User: The target is the formate dehydrogenase F4B subunit from Rhodobacterales.

Target sequence: MSLAAQNQEDRLLSLASDLVDRTPEPPSFLGAGIMAAAALDLAHDSRSFARKLEIAHALVLRECVTLAEDLGLIEIDDRQDRSQRLFFRLSDLGRSRVSACVTG

Starting nanobody: EVQLVESGGGLVQPGGSLRLSCAASDYSIRFFDMGWYRQAPGKGREFVAAISYRGSTNYADSVKGRFTISRDNSKNTVYLQMNSLRAEDTAVYYCAAKDYSATEYDYWGQGTQVTVSS

Co-folded model of the target and the binder:
């Protein structure tokens, strides 16, 4: 693993942990990881995130749905029927939560 | 579904060593705090060691200096190196995982038997 890839993973995990620690009704750590990936421009769809972090795509899909529908922290921009790939971005609330972590 | 599979248990003489492994599937341990627990026959489950997602470690007093927990995220595996084994270490050893956001361990392995006997 290159130093650049390790640095990106460290940034992702650090932001994800801050999101868990600072959000009143926090997402799971996986959910916070998805938000962090969007914020850091590391992944914008469920399959790319699943591949990058070596997580089963079905688990990432489930977490994306929870983030969007239950928590309102991301928005799903597009869903491909055949691949079941979800494209996501931070919601206004999600961006607010990330901004609080980055400045703090 | 997250699955944890322990291996490396066996029969060993007092003073000996064993290395336990816990391999995870379907979920990256990068997102988990990991731990080892043990249970002797007729007794409750006992904390042995834990390692946070960042690598910070914690040990039960009874194993400090003898056991070392470690993680290798690239292999999705957690280890327990057990040195200077004693008869009282005889137990089934369980690997456990929790998401960093969780307060309790939600995922448990089936266990691996460690027997310390002359």
């Amino acid at each position: 693993m290159s130093l650049a890839a390790q640095n990106q993973e460290d940034r992702l995990l650090s932001l994800a942990s801050d999101l868990v620690d600072r959000t009143p009704e926090p997402p799971s750590f996986l959910g916070a990881g998805i938000m962090a990936a969007a914020a850091l421009d590391l992944a914008h769809d469920s399959r790319s995130f699943a591949r990058k972090l070596e997580i089963a795509h079905a688990l990432v899909l489930r977490e994306c749905v929870t983030l969007a529908e239950d928590l309102g922290l991301i928005e799903i921009d597009d869903r491909q029927d055949r691949s079941q790939r979800l494209f996501f971005r931070l919601s206004d609330l999600g961006r607010s939560r990330v901004s609080a972590c980055v400045t703090g | 579904e997250v699955q944890l599979v322990e291996s490396g248990g066996g029969l060993v003489q007092p003073g000996g060593s064993l290395r336990l492994s816990c391999a995870a599937s379907d979920y990256s341990i990068r997102f988990f705090d990991m731990g080892w627990y043990r249970q002797a026959p007729g007794k409750g489950r006992e904390f042995v060691a834990a390692i946070s997602y960042r690598g910070s470690t914690n040990y039960a007093d009874s194993v400090k200096g003898r056991f070392t927990i470690s993680r290798d995220n690239s292999k999705n595996t957690v280890y327990l190196q057990m040195n200077s084994l004693r008869a009282e270490d005889t137990a089934v050893y369980y690997c456990a995982a929790k998401d960093y956001s969780a307060t309790e361990y939600d995922y448990w392995g089936q266990g691996t038997q460690v027997t310390v006997s002359s």

Advisor: All structures and binding outcomes here are predictions from modeled target–binder complexes, not measurements.

User: What happens when the binder takes Tyr27 to Leu, Arg30 to Trp and Tyr100 to Gly together?

Advisor: In CDR1, Tyr27 rests on target Leu30 and Leu59, while Arg30 touches target Leu13 and forms a salt bridge with Glu9. In CDR3, Tyr100 lies against target Ser17, Val20, Asp21 and Phe29, hydrogen bonding to the aspartate. The mutant is predicted to bind far more weakly. It has no reliable pose, and no single mutation can be blamed.

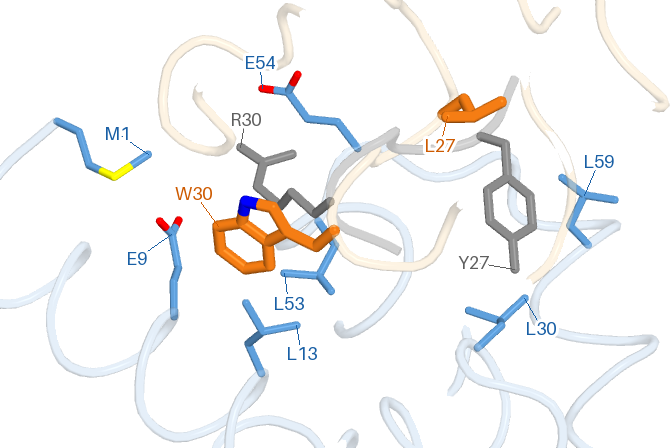
Arg30 to Trp and Tyr27 to Leu, with old side chains gray, new ones orange and target residues, including Glu9, Leu13, Leu30 and Leu59, blue. Here and below, any dashes link polar atoms that lie close in one sampled model; the text goes by what most predictions agree on, which may be fewer bonds.

User: What about Asp99 to Val?

Advisor: This CDR3 aspartate touches target Ser28 and Phe29 and hydrogen bonds to the latter's backbone. The mutation is predicted to be very damaging. The binder's placement becomes uncertain, possibly because valine's side chain cannot make that bond.

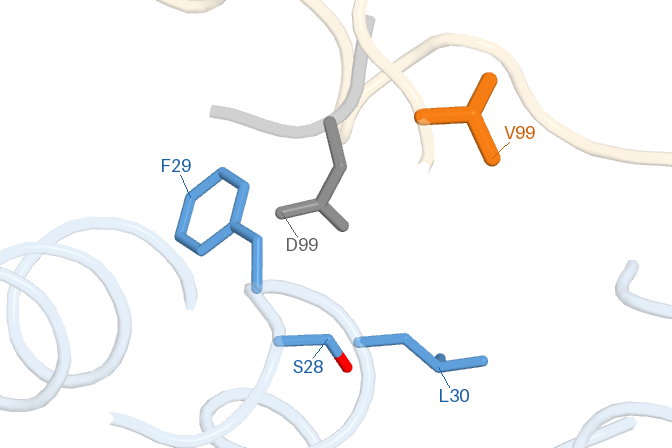
Asp99 to Val, overlaid on the earlier pose beside target Ser28, Phe29 and Leu30.

User: And Arg30 to Leu, Arg54 to Thr and Tyr100 to Leu?

Advisor: Arg30 contacts target Glu9 and Leu13, Arg54 in CDR2 grazes target Ser14 and Ser17, and Tyr100 covers the patch around target Val20. Predicted affinity decreases sharply, and no dependable pose emerges. Leucines cannot replace the salt bridge or hydrogen bond, which may contribute, but the three effects cannot be separated.

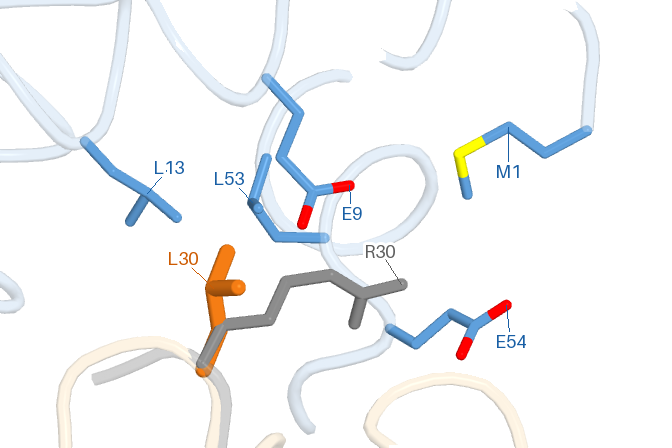
Arg30 to Leu, overlaid on the earlier pose near target Glu9, Leu13 and Leu53.

User: How does Lys98 to Gly fare?

Advisor: Lys98, in CDR3, has no consistent contact with the target. The mutant is predicted to bind much more weakly. Its position is unresolved, and the contacts do not explain the loss.

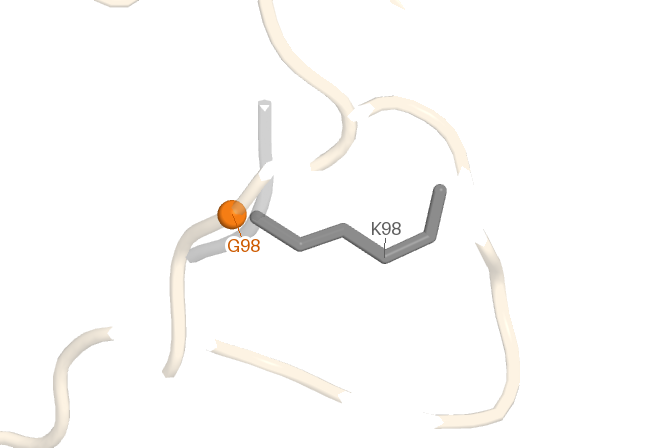
Lys98 to Gly on the earlier pose, with no target residue near enough to draw.

User: What does Ser101 to Gly do?

Advisor: Ser101 in CDR3 sits against target Val20 and Ser28. Replacing it is predicted to be highly damaging, leaving no trustworthy pose. Glycine may both give up that packing and loosen the loop.

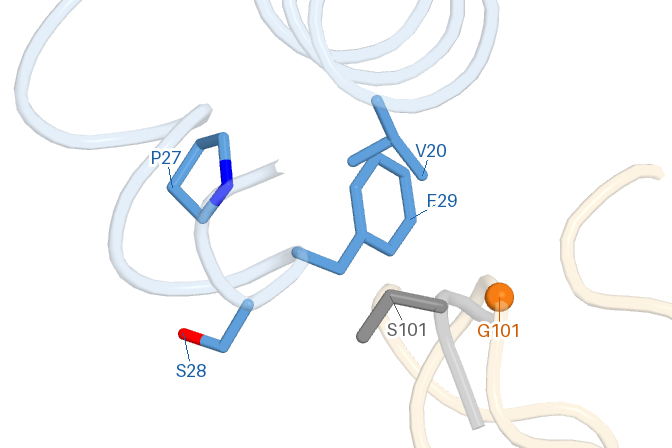
Ser101 to Gly, overlaid on the earlier pose by target Val20, Pro27, Ser28 and Phe29.

User: And Tyr100 to Gln?

Advisor: The tyrosine meets target Ser17, Val20 and Phe29 and hydrogen bonds to Asp21. Predicted affinity decreases. Glutamine only brushes target Val20, Pro27, Ser28 and Phe29, suggesting that the broad ring matters in this arrangement. Binder Ser28 gains a backbone hydrogen bond with target Glu54, and binder Arg54 a salt bridge with target Asp21. However, CDR1 loses some packing, and binder Asp99 comes close to the similarly charged target Glu63.

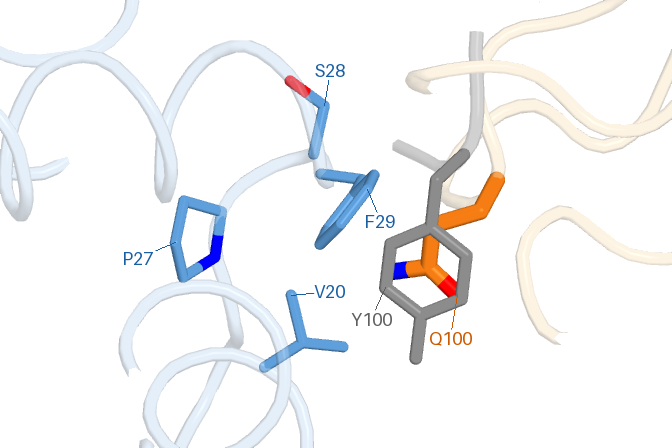
Tyr100 to Gln near target Val20, Pro27, Ser28 and Phe29, with the old binder overlaid on the new pose.

User: What about the binder's Ser28 to Ile?

Advisor: This CDR1 serine leans on target Ile55. The mutant is predicted to bind more weakly, with no clear placement. A larger, branched side chain may fit poorly here. The starting sequence remains the working design.

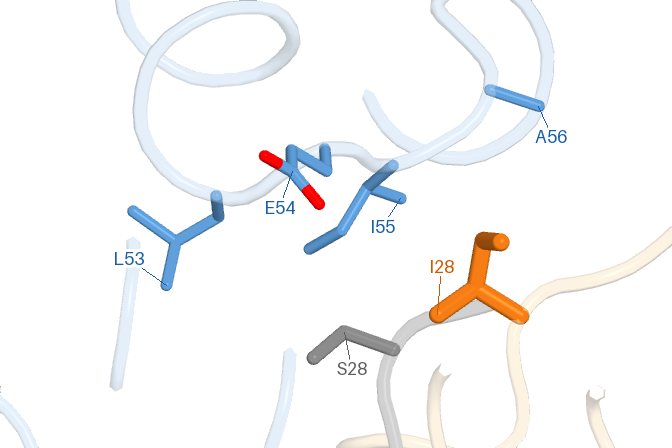
Binder Ser28 to Ile beside target Leu53, Glu54, Ile55 and Ala56.

User: Suppose Asp99 to Val, Tyr100 to Ser and Ser101 to Gly come together?

Advisor: Between them, the original residues cover target Ser17, Val20, Asp21, Ser28 and Phe29. The combination is predicted to be advantageous and becomes the working design. The pose shifts: Val99 meets target Leu30, Ser100 hydrogen bonds to the backbone of target Phe29, and Gly101 makes no lasting contact.

CDR1 rearranges too. Binder Tyr27 trades target Leu30 for Ile55, binder Ser28 trades target Ile55 for a backbone hydrogen bond with Glu54, and binder Phe32 reaches target Leu59. Binder Asp26 loses its backbone bond to target Ala56. Two of these mutations are predicted to be very damaging alone, so the benefit probably depends on the loop changing as a unit.

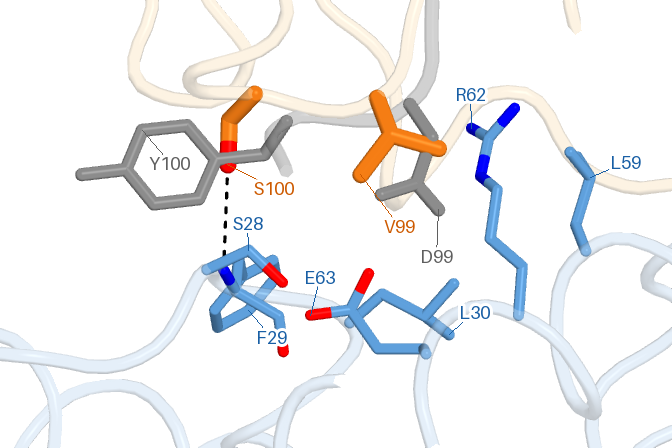
Asp99 to Val and Tyr100 to Ser near target Phe29, Leu30 and Leu59, with the old binder overlaid on the new pose.

User: From there, what does Arg30 to Gly do?

Advisor: Arg30 now lies against target Leu13. Predicted affinity decreases steeply, and the pose becomes unreliable. Arginine's long hydrocarbon stem probably supplies packing that glycine cannot.

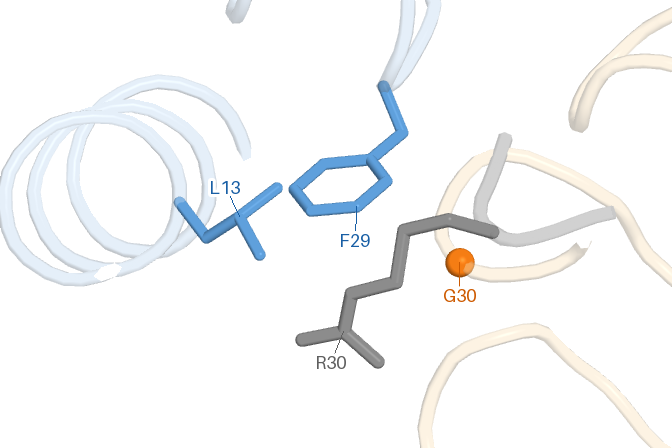
Arg30 to Gly beside target Leu13 and Phe29.

User: And Arg30 to Phe?

Advisor: The same contact with target Leu13 is involved. This mutant is predicted to bind far more weakly. The ring only skims target Leu13 and Phe29, so hydrophobic bulk seems no substitute for arginine's flexible reach or perhaps its charge.

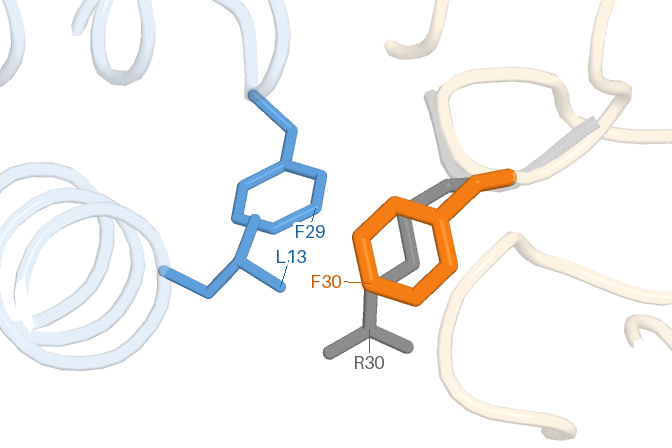
Arg30 to Phe beside target Leu13 and Phe29.

User: What about Lys98 to Gly in this working design?

Advisor: Lys98 again has no persistent target contact. Predicted affinity increases, and the mutation is carried forward. Gly98 makes no steady contact either, but neighboring Val99 now also reaches target Leu59. Glycine may let the remodeled CDR3 settle against that leucine, whereas the same freedom may unsettle the original loop.

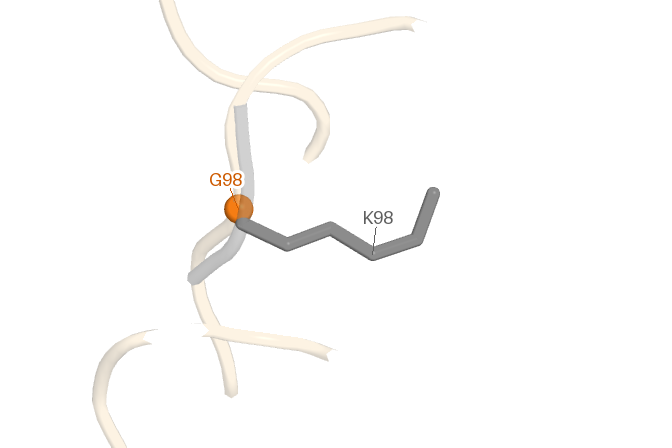
Lys98 to Gly, with no target residue near enough to draw.

User: How about Arg54 to Ser?

Advisor: Arg54 now forms a salt bridge with target Asp21 and hydrogen bonds to the backbone of target Ser17. The mutation is predicted to be tolerated, with about the same affinity, and the working design keeps arginine. Serine holds no regular contact, and binder Val99 loses target Leu59. The arginine's polar bonds may barely repay the cost of shedding water.

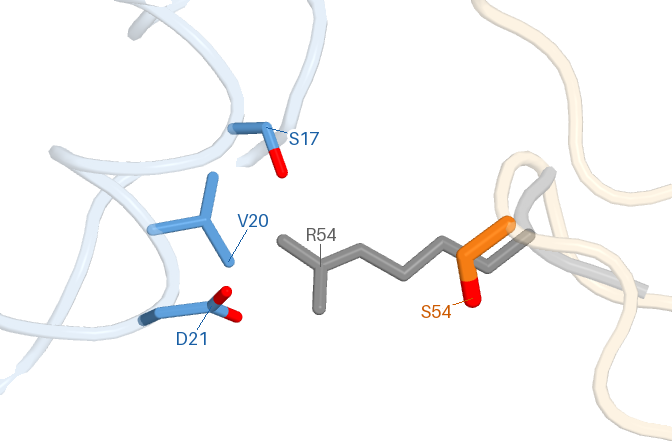
Arg54 to Ser near target Ser17, Val20 and Asp21.

User: What happens with Ala102 to Pro?

Advisor: Ala102 in CDR3 does not consistently touch the target. The mutant is predicted to bind more tightly and becomes the working design. Proline adds no stable contact, and binder Ser100 loses its bond to the backbone of target Phe29, so these contacts do not explain the gain. Proline's ring might hold the loop in a useful shape.

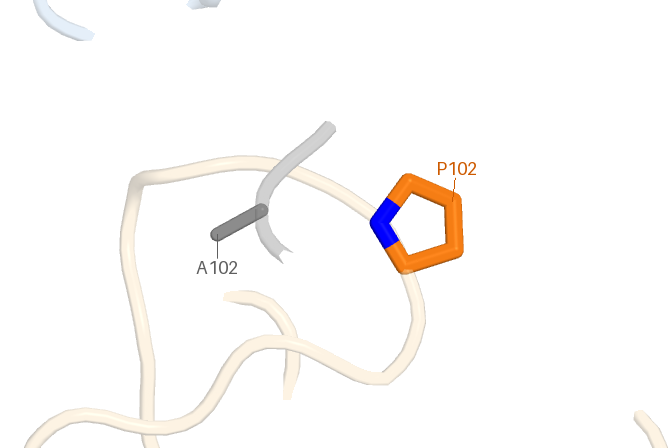
Ala102 to Pro, with the old binder overlaid on the new pose and no target residue near enough to draw.

User: And Phe32 to Val?

Advisor: This CDR1 ring rests on target Ile55 and Leu59. The change is predicted to be severely damaging. Valine has no sustained target contact, and binder Tyr27 loses target Glu54, although binder Asp106 gains packing against target Leu59. Valine is probably too short to reach the hydrophobic pair.

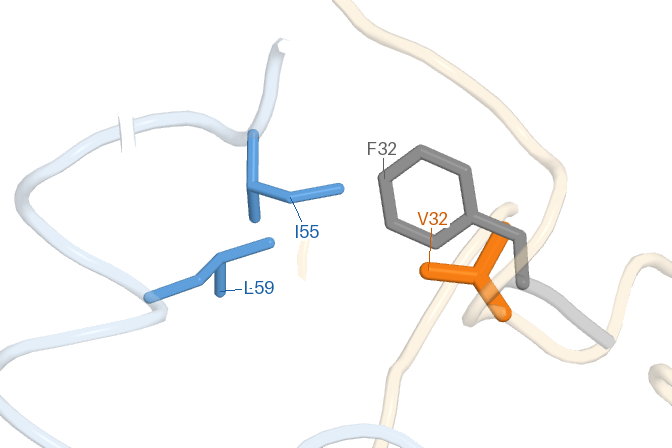
Phe32 to Val beside target Ile55 and Leu59.

User: What about the binder's Tyr27 to Leu, Ser28 to His and Arg54 to Trp?

Advisor: Tyr27 lies along target Glu54, Ile55 and Ala56. Binder Ser28 touches target Glu54, their backbones hydrogen bonded, and binder Arg54 pairs with target Asp21. Predicted affinity decreases greatly, with no convincing pose. Lost aromatic packing or added bulk could be responsible, but none of the mutations is isolated.

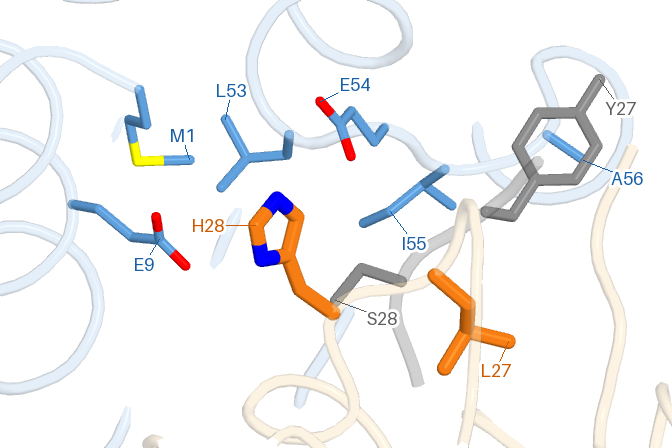
Binder Ser28 to His and Tyr27 to Leu near target Leu53, Glu54, Ile55 and Ala56.

User: How does Phe32 to Ile fare?

Advisor: The phenylalanine spans target Ile55 and Leu59. With isoleucine, the binder is predicted to bind much more weakly. The new side chain just grazes target Leu59, and binder Tyr27 again loses target Glu54. As with valine, a branched aliphatic group seems to lack the ring's reach and flat surface.

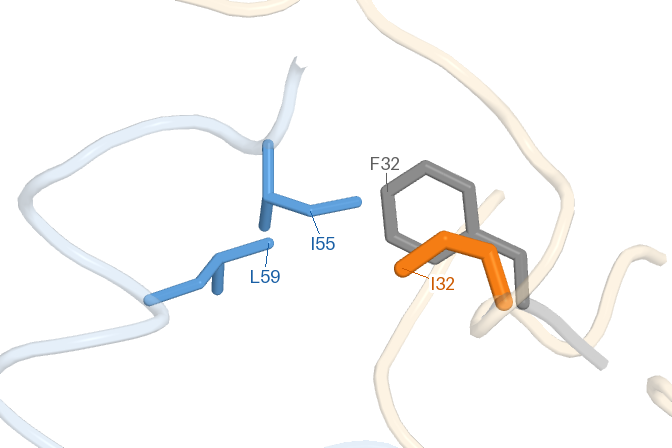
Phe32 to Ile beside target Ile55 and Leu59.

User: What does Asp106 to Gly do?

Advisor: Asp106 in CDR3 forms a salt bridge with target Arg62. Its replacement is predicted to be strongly damaging, and the binder cannot be placed with confidence. Losing the charge pair is a likely cause, though glycine may also slacken the loop.

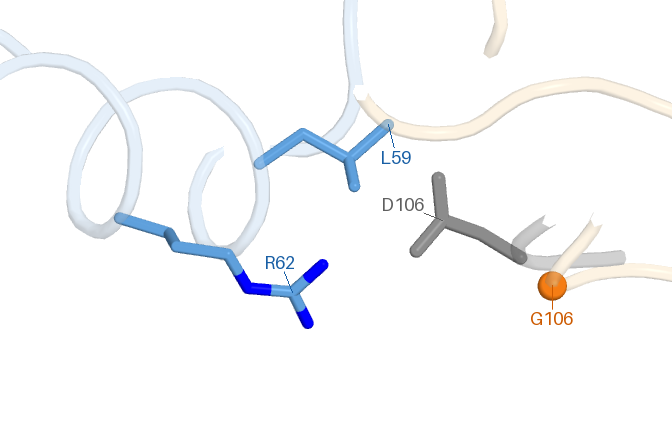
Asp106 to Gly near target Leu59 and Arg62.

User: And Val99 to Gln?

Advisor: Val99 nestles against target Leu30 and Leu59. Predicted affinity decreases by a wide margin, leaving the pose uncertain. A longer, polar side chain probably suits these leucines poorly.

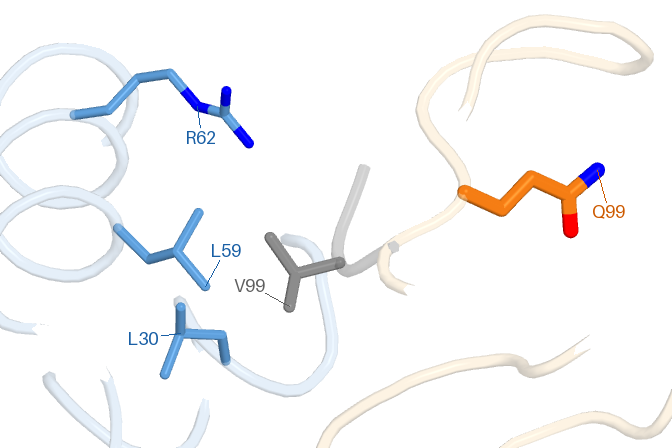
Val99 to Gln, overlaid on the earlier pose near target Leu30, Leu59 and Arg62.

User: Which design comes out best overall?

Advisor: It is the working design carrying Lys98 to Gly, Asp99 to Val, Tyr100 to Ser, Ser101 to Gly and Ala102 to Pro, all in CDR3. It is predicted to bind far more tightly than the start, with moderate confidence in the modeled interface.

Final sequence: EVQLVESGGGLVQPGGSLRLSCAASDYSIRFFDMGWYRQAPGKGREFVAAISYRGSTNYADSVKGRFTISRDNSKNTVYLQMNSLRAEDTAVYYCAAGVSGPTEYDYWGQGTQVTVSS

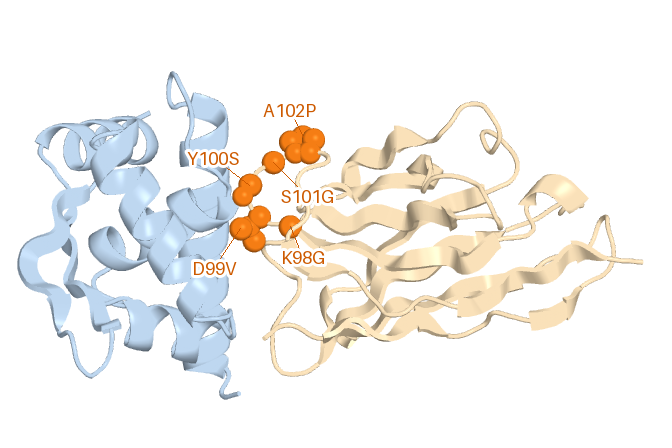
The whole final complex, with the target pale blue, the binder pale orange and side chains that differ from the start as orange spheres.

User: What does this target want from a binder?

Advisor: The predictions favor aromatic and nonpolar side chains over its hydrophobic surface. Binder Phe31 covers target Leu13, Phe29, Leu30, Leu53 and Ile55, binder Tyr53 meets target Phe29, and binder Tyr107 meets target Leu59, though no mutant tests these three. Binder Tyr27 lines target Glu54 through Ala56 but is changed only alongside other residues. The evidence is more direct for binder Phe32's ring against target Ile55 and Leu59, compact Val99 against target Leu30 and Leu59, and the long Arg30 against target Leu13.

Among polar contacts, they favor a small residue at binder position 28, backbone bonded to target Glu54, and an acidic one at 106 facing target Arg62, which also hydrogen bonds to binder Ser100. The salt bridge from binder Arg54 to target Asp21 appears dispensable. Binder Gly98 and Pro102 seem to help through the shape of the remodeled loop.

The predictions argue against Val or Ile at binder position 32, Gly or Phe at 30, Ile at 28, Gln at 99 and Gly at 106. They also favor keeping the CDR3 mutations together, since Gly98, Val99 and Gly101 are each predicted to be very damaging when placed alone in the starting loop.